# Reading an antibody interface on a glyoxylase-like hydrolase

The surface this antibody Fv covers is a patch of helices and adjoining loops on a glyoxylase-like metal-dependent hydrolase (beta-lactamase superfamily II) from Actinomycetes. Every structure and binding outcome here is computed, and none has been tested by experiment.

Target: MLHVASLDLVVAGDVIYNDVHQFLREAQGDGINAWLRAIDAVESLRPRLVVAGHKNKVLDDDARRTIRETREYLTTAATMLAEQTTALDFFNAMLQRFPDRLNPGALWGGATALYA

Starting design: VH: EVQLQESGPSLVKPSQTLSLTCSVTGDSIGGGLWSWIRKFPGNKLEYMGYISDNGITYYHPSLKSRISITRDTSKNQHYLQLSSVTTEDTATYYCANFTLDYWGEGTLVTVSA VL: DIVLTQSPATLSVTPGDSVSLSCRASQSVRNFLHWYQQKSHESPRLLIKYANKLESGIPSRFSGSGSGTDFTLSINSVETEDFGMYFCQQISEFPLTFGGGTKLEIK

A model of the two together, with the target as the first chain:
């Protein structure tokens, strides 16, 4: 479980996001893999609905969609970390891939932590 | 949906400190990094810096010795201070989010004796 | 710092004309370039992200093209509400910088 006190965010409590940029402070080291395993644990319960810790309130709580999208964001971030050399390049690459998710400030906050 | 509004004095004397407030409303999801930008006479725009809700800042290198950006999260406000102003600091000052898709209305600050 | 040079400084056109505005960067910014519109007494408005992505709510008569150092904003069939200033901005490296602007005015 990742706790990010500065954003009032508990990553383990926020294993699933719904149309919001994910806070990637834990992506260093094995953090992405640990998050992916937590998603697998949620998926193994075969839920129909998942209430995300951070969500676009005009969208539904569909489990299949939110699980898929949360996982896709993390796997894309892992690829971008291998390809991009600066926080700003990572931010721009991720924002172009996920242009419509809410709260791009969380993406920048994560980027600065990852490339520190 | 985010709304931003600048406030502060419109006239500042040379050598004084320019102080502005940005008030943010409607930011239940969209916040976290707030920017200051200024537009000089002649249409030159300058990105001045940002502050995060947890207090991490970035400042334009040319302003670093004179600029301070702070925040009060309980009031949902952030503040610009620019010390030792000259007439060259006369500009319209804007606050915005980090990605610059939400801007305040702007406030003209004139530096004059 | 990356310098963005916009040309022409002023374009005088009649509504219905199609126009192109140029932005040239002093070094490659890849596609990390945005376009803004600013009308008199208004704040800047984001039009185009990442060279060619139209921002939500912006009319389809606006389009962007280019990469590297040379970028173009195109307005197909200018409308009366389009007159004002247009700025490019690079987000490739800090400090983030803007072009000097192109004024679009009625002939």
């Amino acid at each position: 479980m990742l706790h990010v006190a500065s954003l009032d965010l508990v990553v383990a409590g926020d294993v699933i996001y719904n149309d919001v940029h994910q806070f990637l402070r834990e992506a260093q080291g094995d953090g992405i893999n640990a998050w992916l395993r937590a998603i697998d644990a949620v998926e193994s319960l075969r839920p129909r609905l998942v209430v995300a810790g951070h969500k676009n309130k005009v969208l539904d709580d569909d489990a299949r969609r939110t699980i898929r999208e949360t996982r896709e964001y993390l796997t894309t971030a892992a690829t971008m970390l291998a390809e991009q050399t600066t926080a700003l390049d990572f931010f721009n690459a991720m924002l172009q891939r996920f242009p419509d998710r809410l709260n791009p400030g969380a993406l920048w906050g994560g980027a600065t932590a990852l490339y520190a | 949906e985010v709304q931003l509004q600048e406030s502060g004095p419109s006239l500042v004397k040379p050598s004084q400190t320019l102080s502005l407030t940005c008030s943010v409303t409607g930011d239940s999801i969209g916040g976290g990094l707030w920017s200051w930008i200024r537009k000089f006479p002649g249409n030159k725009l300058e990105y001045m810096g940002y502050i995060s809700d947890n207090g991490i800042t970035y400042y334009h290198p040319s302003l670093k010795s004179r600029i301070s950006i702070t925040r009060d999260t309980s009031k949902n406000q952030h503040y610009l201070q620019l010390s030792s102003v000259t007439t060259e600091d006369t500009a319209t000052y804007y606050c915005a989010n980090f990605t610059l898709d939400y801007w305040g209305e702007g406030t003209l600050v004139t530096v004059s004796a | 710092d990356i310098v963005l040079t916009q040309s022409p400084a002023t374009l005088s056109v009649t509504p219905g004309d199609s126009v192109s505005l140029s932005c040239r960067a002093s070094q490659s910014v890849r596609n990390f370039l945005h376009w803004y519109q600013q009308k008199s007494h208004e704040s800047p408005r984001l039009l185009i992200k990442y060279a060619n992505k139209l921002e939500s709510g912006i009319p389809s008569r606006f389009s962007g093209s280019g990469s590297g150092t040379d970028f173009t904003l195109s307005i197909n069939s200018v409308e009366t509400e389009d007159f004002g200033m247009y700025f490019c901005q690079q987000i490739s490296e800090f400090p983030l910088t803007f072009g000097g602007g192109t004024k679009l005015e009625i002939k």

Numbering runs sequentially along each chain rather than following an antibody scheme. Antibody residues are marked heavy-chain or light-chain, and all others belong to the target. Each mutant is built on and compared with the working design, the best so far.

## 1. Heavy-chain L33Q and light-chain F32Q

Heavy-chain Leu33 in CDR-H1 rests against Gly105 and Trp108, while light-chain Phe32 in CDR-L1 lies against Asn92. With both changed to glutamine, interaction with the target is predicted to be strongly disfavoured.

No reliable complex emerges. Polar amides probably replace these hydrophobic surfaces poorly, though neither change can be blamed individually.

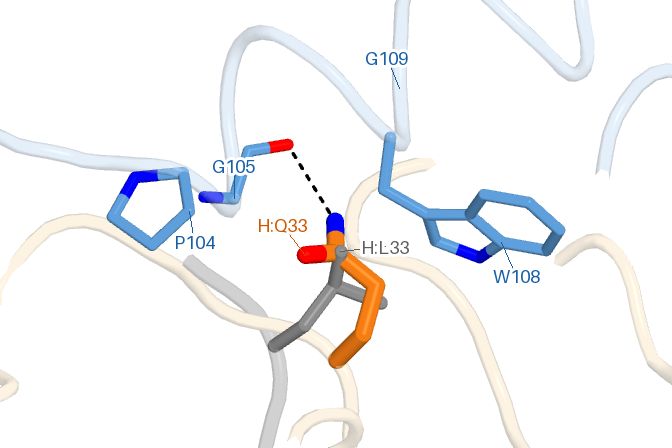
Heavy-chain L33Q near Pro104, Gly105, Trp108 and Gly109, with the old side chain gray, the new one orange and target residues blue. Dashes in these pictures mark polar contacts in a single prediction; the text counts only contacts that most of the models share.

## 2. Heavy-chain F98D

Heavy-chain Phe98 in CDR-H3 nestles against Phe91 and Trp108. Aspartate here strongly disfavours predicted binding.

The model cannot place this mutant confidently. The likely reason is that an aromatic cluster loses a ring and gains a charge that is costly to bury.

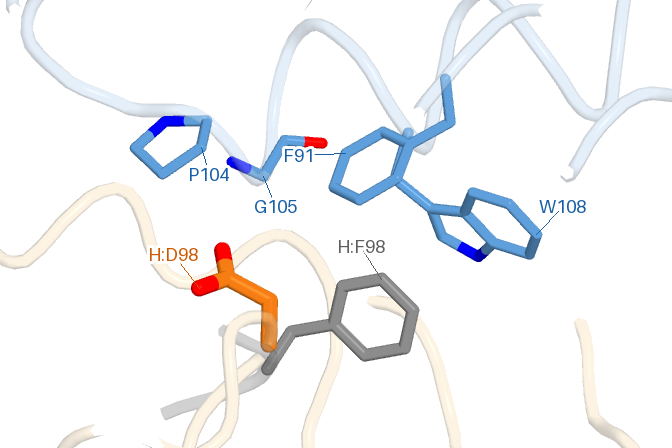
Heavy-chain F98D with Phe91, Pro104, Gly105 and Trp108.

## 3. Heavy-chain G30Q and light-chain R30H

Heavy-chain Gly30 in CDR-H1 grazes Asn103, and light-chain Arg30 in CDR-L1 forms a salt bridge with Asp89. As far as predicted binding goes, the pair is detrimental.

Neither new residue holds a steady contact, and the antibody shifts. Light-chain Lys53 and Ile91 gain packing against Gln96 and Asn92 respectively, while heavy-chain Thr99 leaves Phe91 and Pro104. Losing the salt bridge plausibly contributes, since histidine is shorter and mostly uncharged.

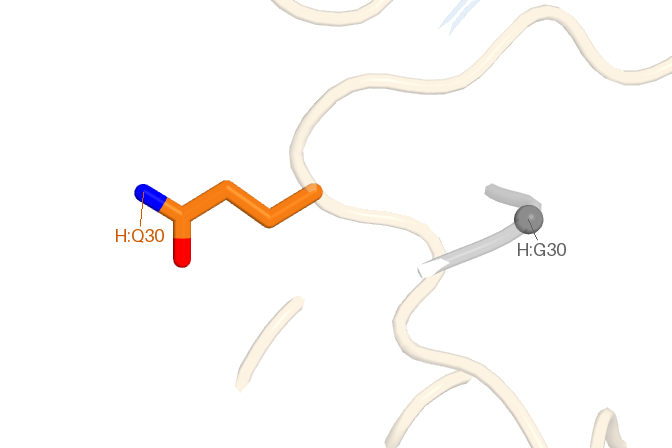
Heavy-chain G30Q, with the old binder overlaid on the new pose and no target residue close enough to draw.

## 4. Light-chain Y50H and S92M

Light-chain Tyr50 in CDR-L2 hydrogen-bonds to Asn92 and lies across Asn92, Leu95 and Gln96. Light-chain Ser92 in CDR-L3 skims Leu88 and Asp89. All told, this mutant is expected to bind much more weakly.

No dependable binding arrangement is found. Histidine may fall short of tyrosine's reach, methionine may crowd the helix, or both.

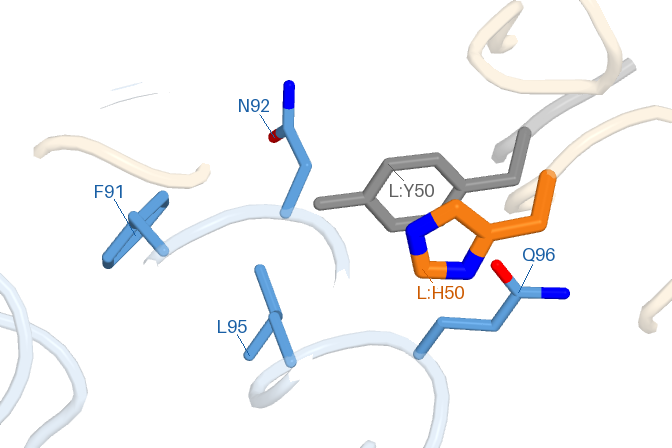
Light-chain Y50H with Phe91, Asn92, Leu95 and Gln96.

## 5. Light-chain R30Y

Light-chain Arg30, the partner of Asp89, now changes alone. With tyrosine here, the modelled interaction is disfavoured.

The antibody docks differently, with the tyrosine against Ala113 and Ala116. Both replacements tried here give up the salt bridge, suggesting that it helps set the antibody's orientation.

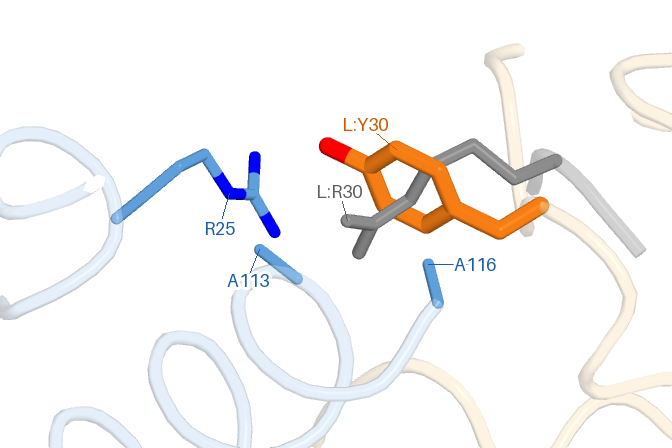
Light-chain R30Y with Arg25, Ala113 and Ala116, the old binder overlaid on the new pose.

## 6. Heavy-chain N54E

Heavy-chain Asn54 in CDR-H2 has no lasting contact with the target. Glutamate here favours predicted binding, and the mutant becomes the working design.

The new side chain only brushes Phe23, and heavy-chain Thr99 loses contact with Phe91. These contacts hardly explain the gain, though attraction to nearby Arg25 may help.

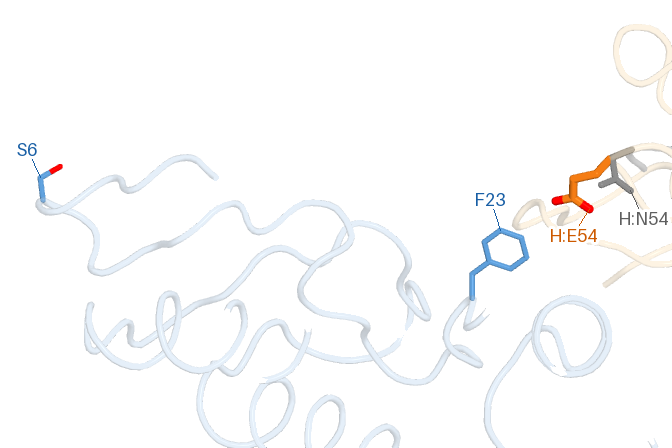
Heavy-chain N54E with Ser6 and Phe23.

## 7. Heavy-chain G30N

In the working design, heavy-chain Gly30 makes a backbone hydrogen bond to Asn103. For predicted binding, asparagine is roughly neutral, and it is not kept.

It lightly touches Leu102, Asn103 and Pro104, perhaps making up for the lost bond.

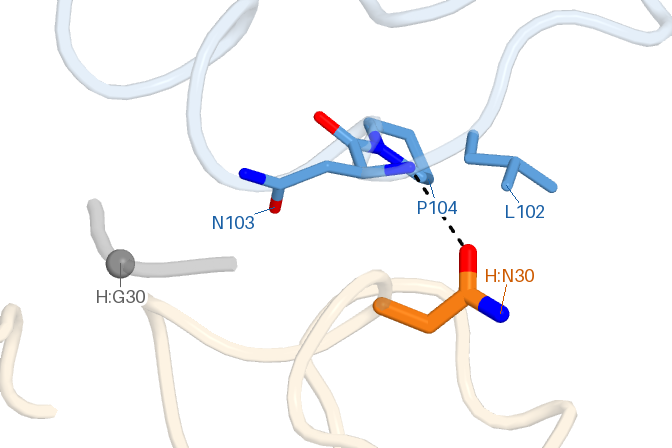
Heavy-chain G30N with Leu102, Asn103 and Pro104, the old binder overlaid on the new pose.

## 8. Heavy-chain G30N and light-chain F32Y

Heavy-chain Gly30, bonded to Asn103, again becomes asparagine, while light-chain Phe32, lying against Asn92, becomes tyrosine. Overall, this mutant is predicted to bind more strongly, and both changes enter the working design.

The asparagine settles against Leu102, and the tyrosine stays on Asn92. Its hydroxyl may suit these polar surroundings, although no new hydrogen bond appears. Since G30N alone is neutral, the gain probably comes from F32Y or from the combination.

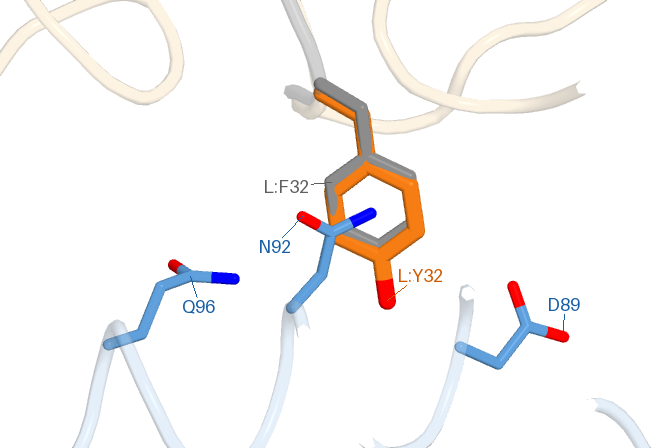
Light-chain F32Y with Asp89, Asn92 and Gln96.

## 9. Light-chain I91A

Light-chain Ile91 in CDR-L3 makes a backbone hydrogen bond to Asn92. With alanine, the computed interaction is essentially unaffected, and the working design stands.

The bond survives, although heavy-chain Asn30 leaves Leu102. This position seems to contribute mainly through its backbone.

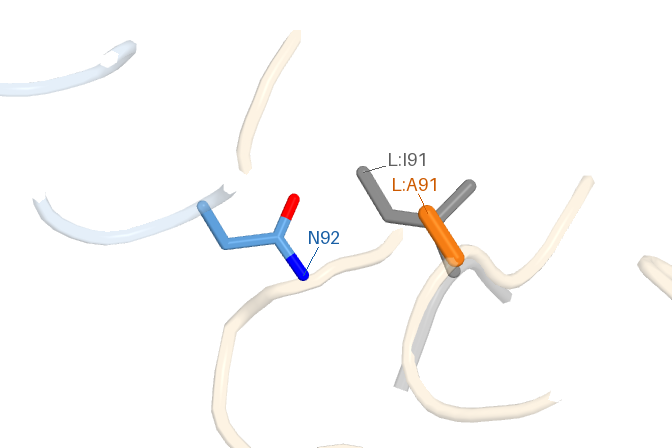
Light-chain I91A beside Asn92.

## 10. Light-chain N52S

Light-chain Asn52 in CDR-L2 makes no persistent target contact. Serine has a neutral influence on predicted binding and is not adopted.

It also stays clear of the target, which probably explains the indifference.

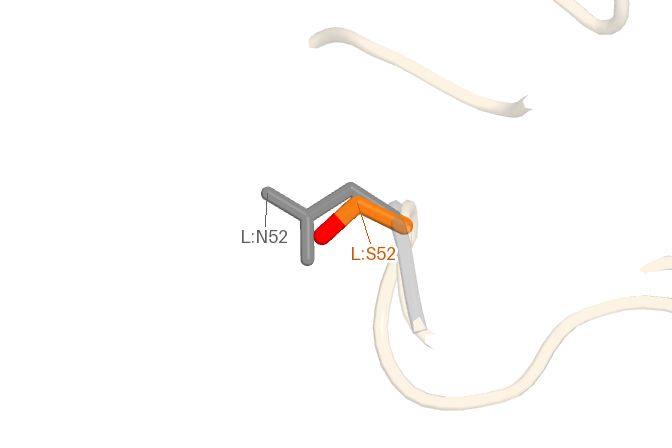
Light-chain N52S, with no target residue close enough to draw.

## 11. Heavy-chain G31N and D53N

Heavy-chain Gly31 in CDR-H1 just reaches Asn103, while heavy-chain Asp53 in CDR-H2 has no steady partner. For predicted binding, the pair is highly detrimental.

Heavy-chain Asn31 gains a backbone hydrogen bond to Asn103, and heavy-chain Asn53 remains unengaged. However, heavy-chain Ile29 loses its packing against Val20, and heavy-chain Asn30 leaves Leu102. Glycine may permit a loop shape that asparagine disturbs.

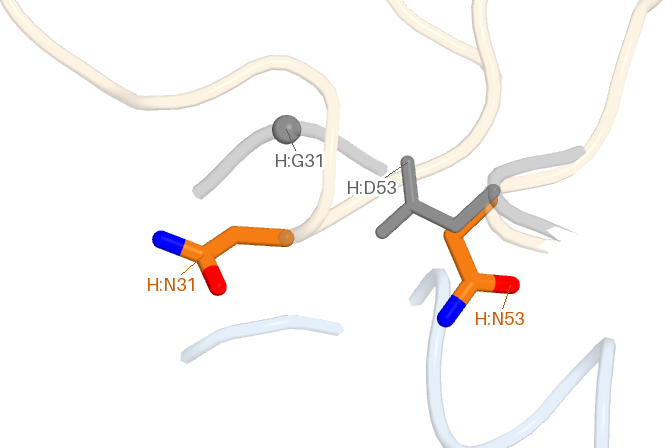
Heavy-chain G31N and D53N, with the old binder overlaid on the new pose and no target residue close enough to draw.

## 12. Heavy-chain G31N and light-chain I91A

These changes replace heavy-chain Gly31, at the edge of Asn103, and light-chain Ile91, bonded to Asn92. All told, the mutant is expected to bind more weakly.

Both positions keep their contacts, but heavy-chain Ile29 and Asn30 again lose Val20 and Leu102. Because I91A alone is neutral, G31N is the likelier cause. The Val20 loss is the more telling, since I91A alone gives up the Leu102 contact without evident cost.

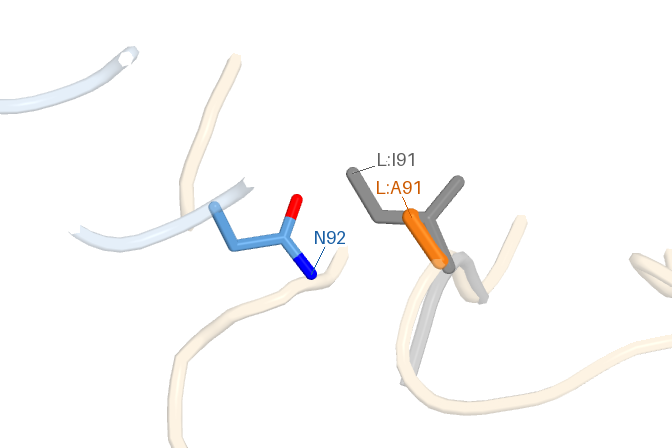
Light-chain I91A with Asn92.

## 13. Heavy-chain W34L and light-chain I91A

Heavy-chain Trp34 in CDR-H1 has no stable target contact, and light-chain Ile91 bonds to Asn92. Under both changes, predicted interaction is about the same, and neither is kept.

The leucine stays off the target and the alanine retains the backbone bond, so the interface probably needs neither original side chain.

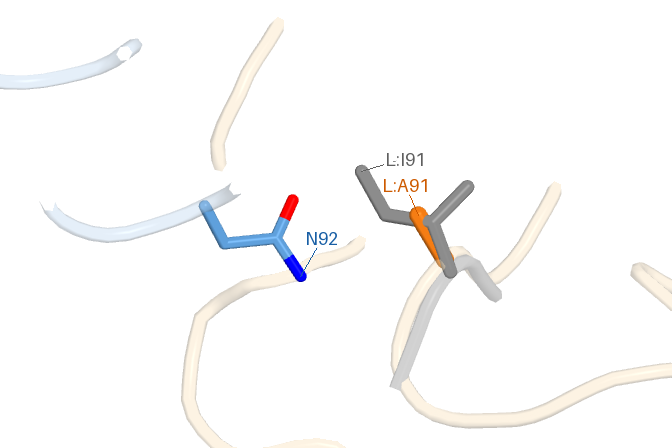
Light-chain I91A next to Asn92.

## 14. Light-chain Y50D and S92A

Light-chain Tyr50 bonds to Asn92 and covers Asn92, Leu95 and Gln96, while light-chain Ser92 grazes Leu88 and Asp89. Together, these changes strongly disfavour modelled binding.

The aspartate touches and hydrogen-bonds to Gln96 but misses Asn92 and Leu95. The alanine skims Leu88, Asp89 and Asn92. Light-chain Tyr32 gains contact with Gln96, while heavy-chain Phe98 loses Trp108. Losing the broad tyrosine ring is the likely cost, though both mutants that replace it also alter light-chain Ser92.

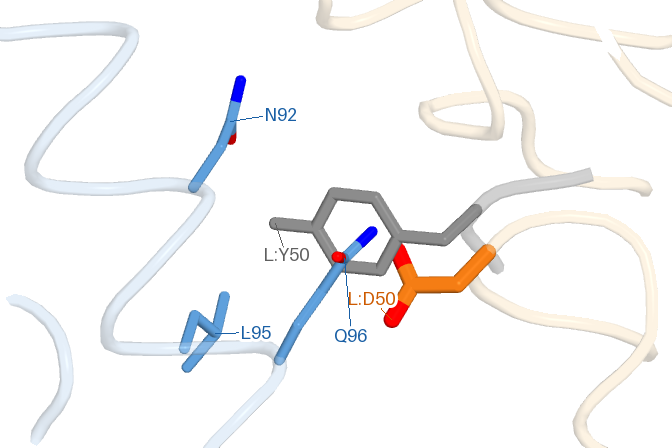
Light-chain Y50D with Asn92, Leu95 and Gln96.

## 15. Heavy-chain D53N and I56V

Heavy-chain Asp53 and Ile56, both in CDR-H2, lack steady target contacts. As far as predicted binding goes, the pair is neutral, and the working design stands.

Neither replacement engages the target, and heavy-chain Asn30 slips off Leu102. This tolerance of D53N further implicates G31N in mutant 11.

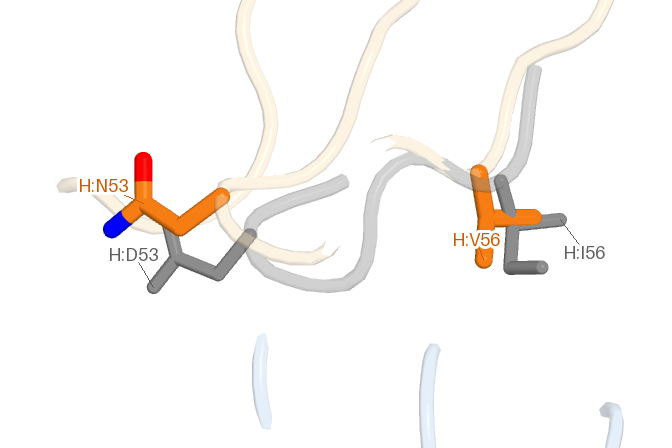
Heavy-chain I56V and D53N, with no target residue close enough to draw.

## What the target wants from a binder

The best design is mutant 8, carrying heavy-chain G30N and N54E and light-chain F32Y. It is predicted to bind far better than the start, with moderate confidence in the modelled interface.

Final design: VH: EVQLQESGPSLVKPSQTLSLTCSVTGDSINGGLWSWIRKFPGNKLEYMGYISDEGITYYHPSLKSRISITRDTSKNQHYLQLSSVTTEDTATYYCANFTLDYWGEGTLVTVSA VL: DIVLTQSPATLSVTPGDSVSLSCRASQSVRNYLHWYQQKSHESPRLLIKYANKLESGIPSRFSGSGSGTDFTLSINSVETEDFGMYFCQQISEFPLTFGGGTKLEIK

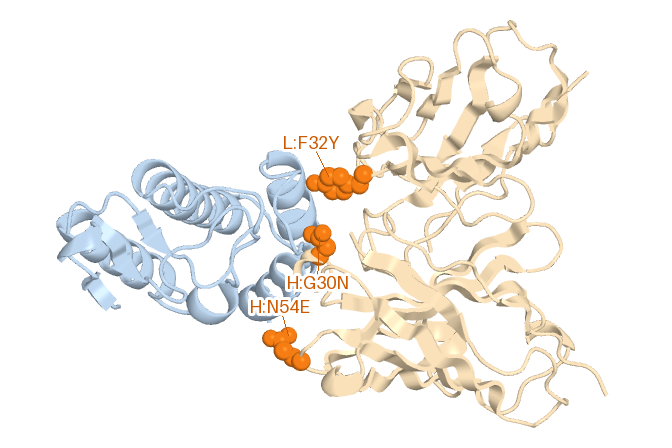
The final complex, with the target pale blue, the binder pale orange and side chains that differ from the start as orange spheres.

The predictions favour hydrophobic and aromatic side chains around Trp108. Heavy-chain Phe98 meets it and Phe91, heavy-chain Leu33 meets it and Gly105, light-chain Phe94 meets it and Leu88, and heavy-chain Tyr50 adds a hydrogen bond. Along Asn92, Leu95 and Gln96, they favour rings with polar tips, as in light-chain Tyr32 and Tyr50.

They also favour complementary charges: light-chain Arg30 pairs with Asp89, and in the final model heavy-chain Glu54 forms a salt bridge with Arg25. Glycine seems preferred at heavy-chain position 31, perhaps letting heavy-chain Ile29 reach Val20 as well as Leu102.

The changes to avoid, on these predictions, are those that put small or charged residues in place of contacting rings, remove the charge facing Asp89, or enlarge that glycine. Light-chain positions 52 and 91 and heavy-chain positions 34, 53 and 56 appear more forgiving.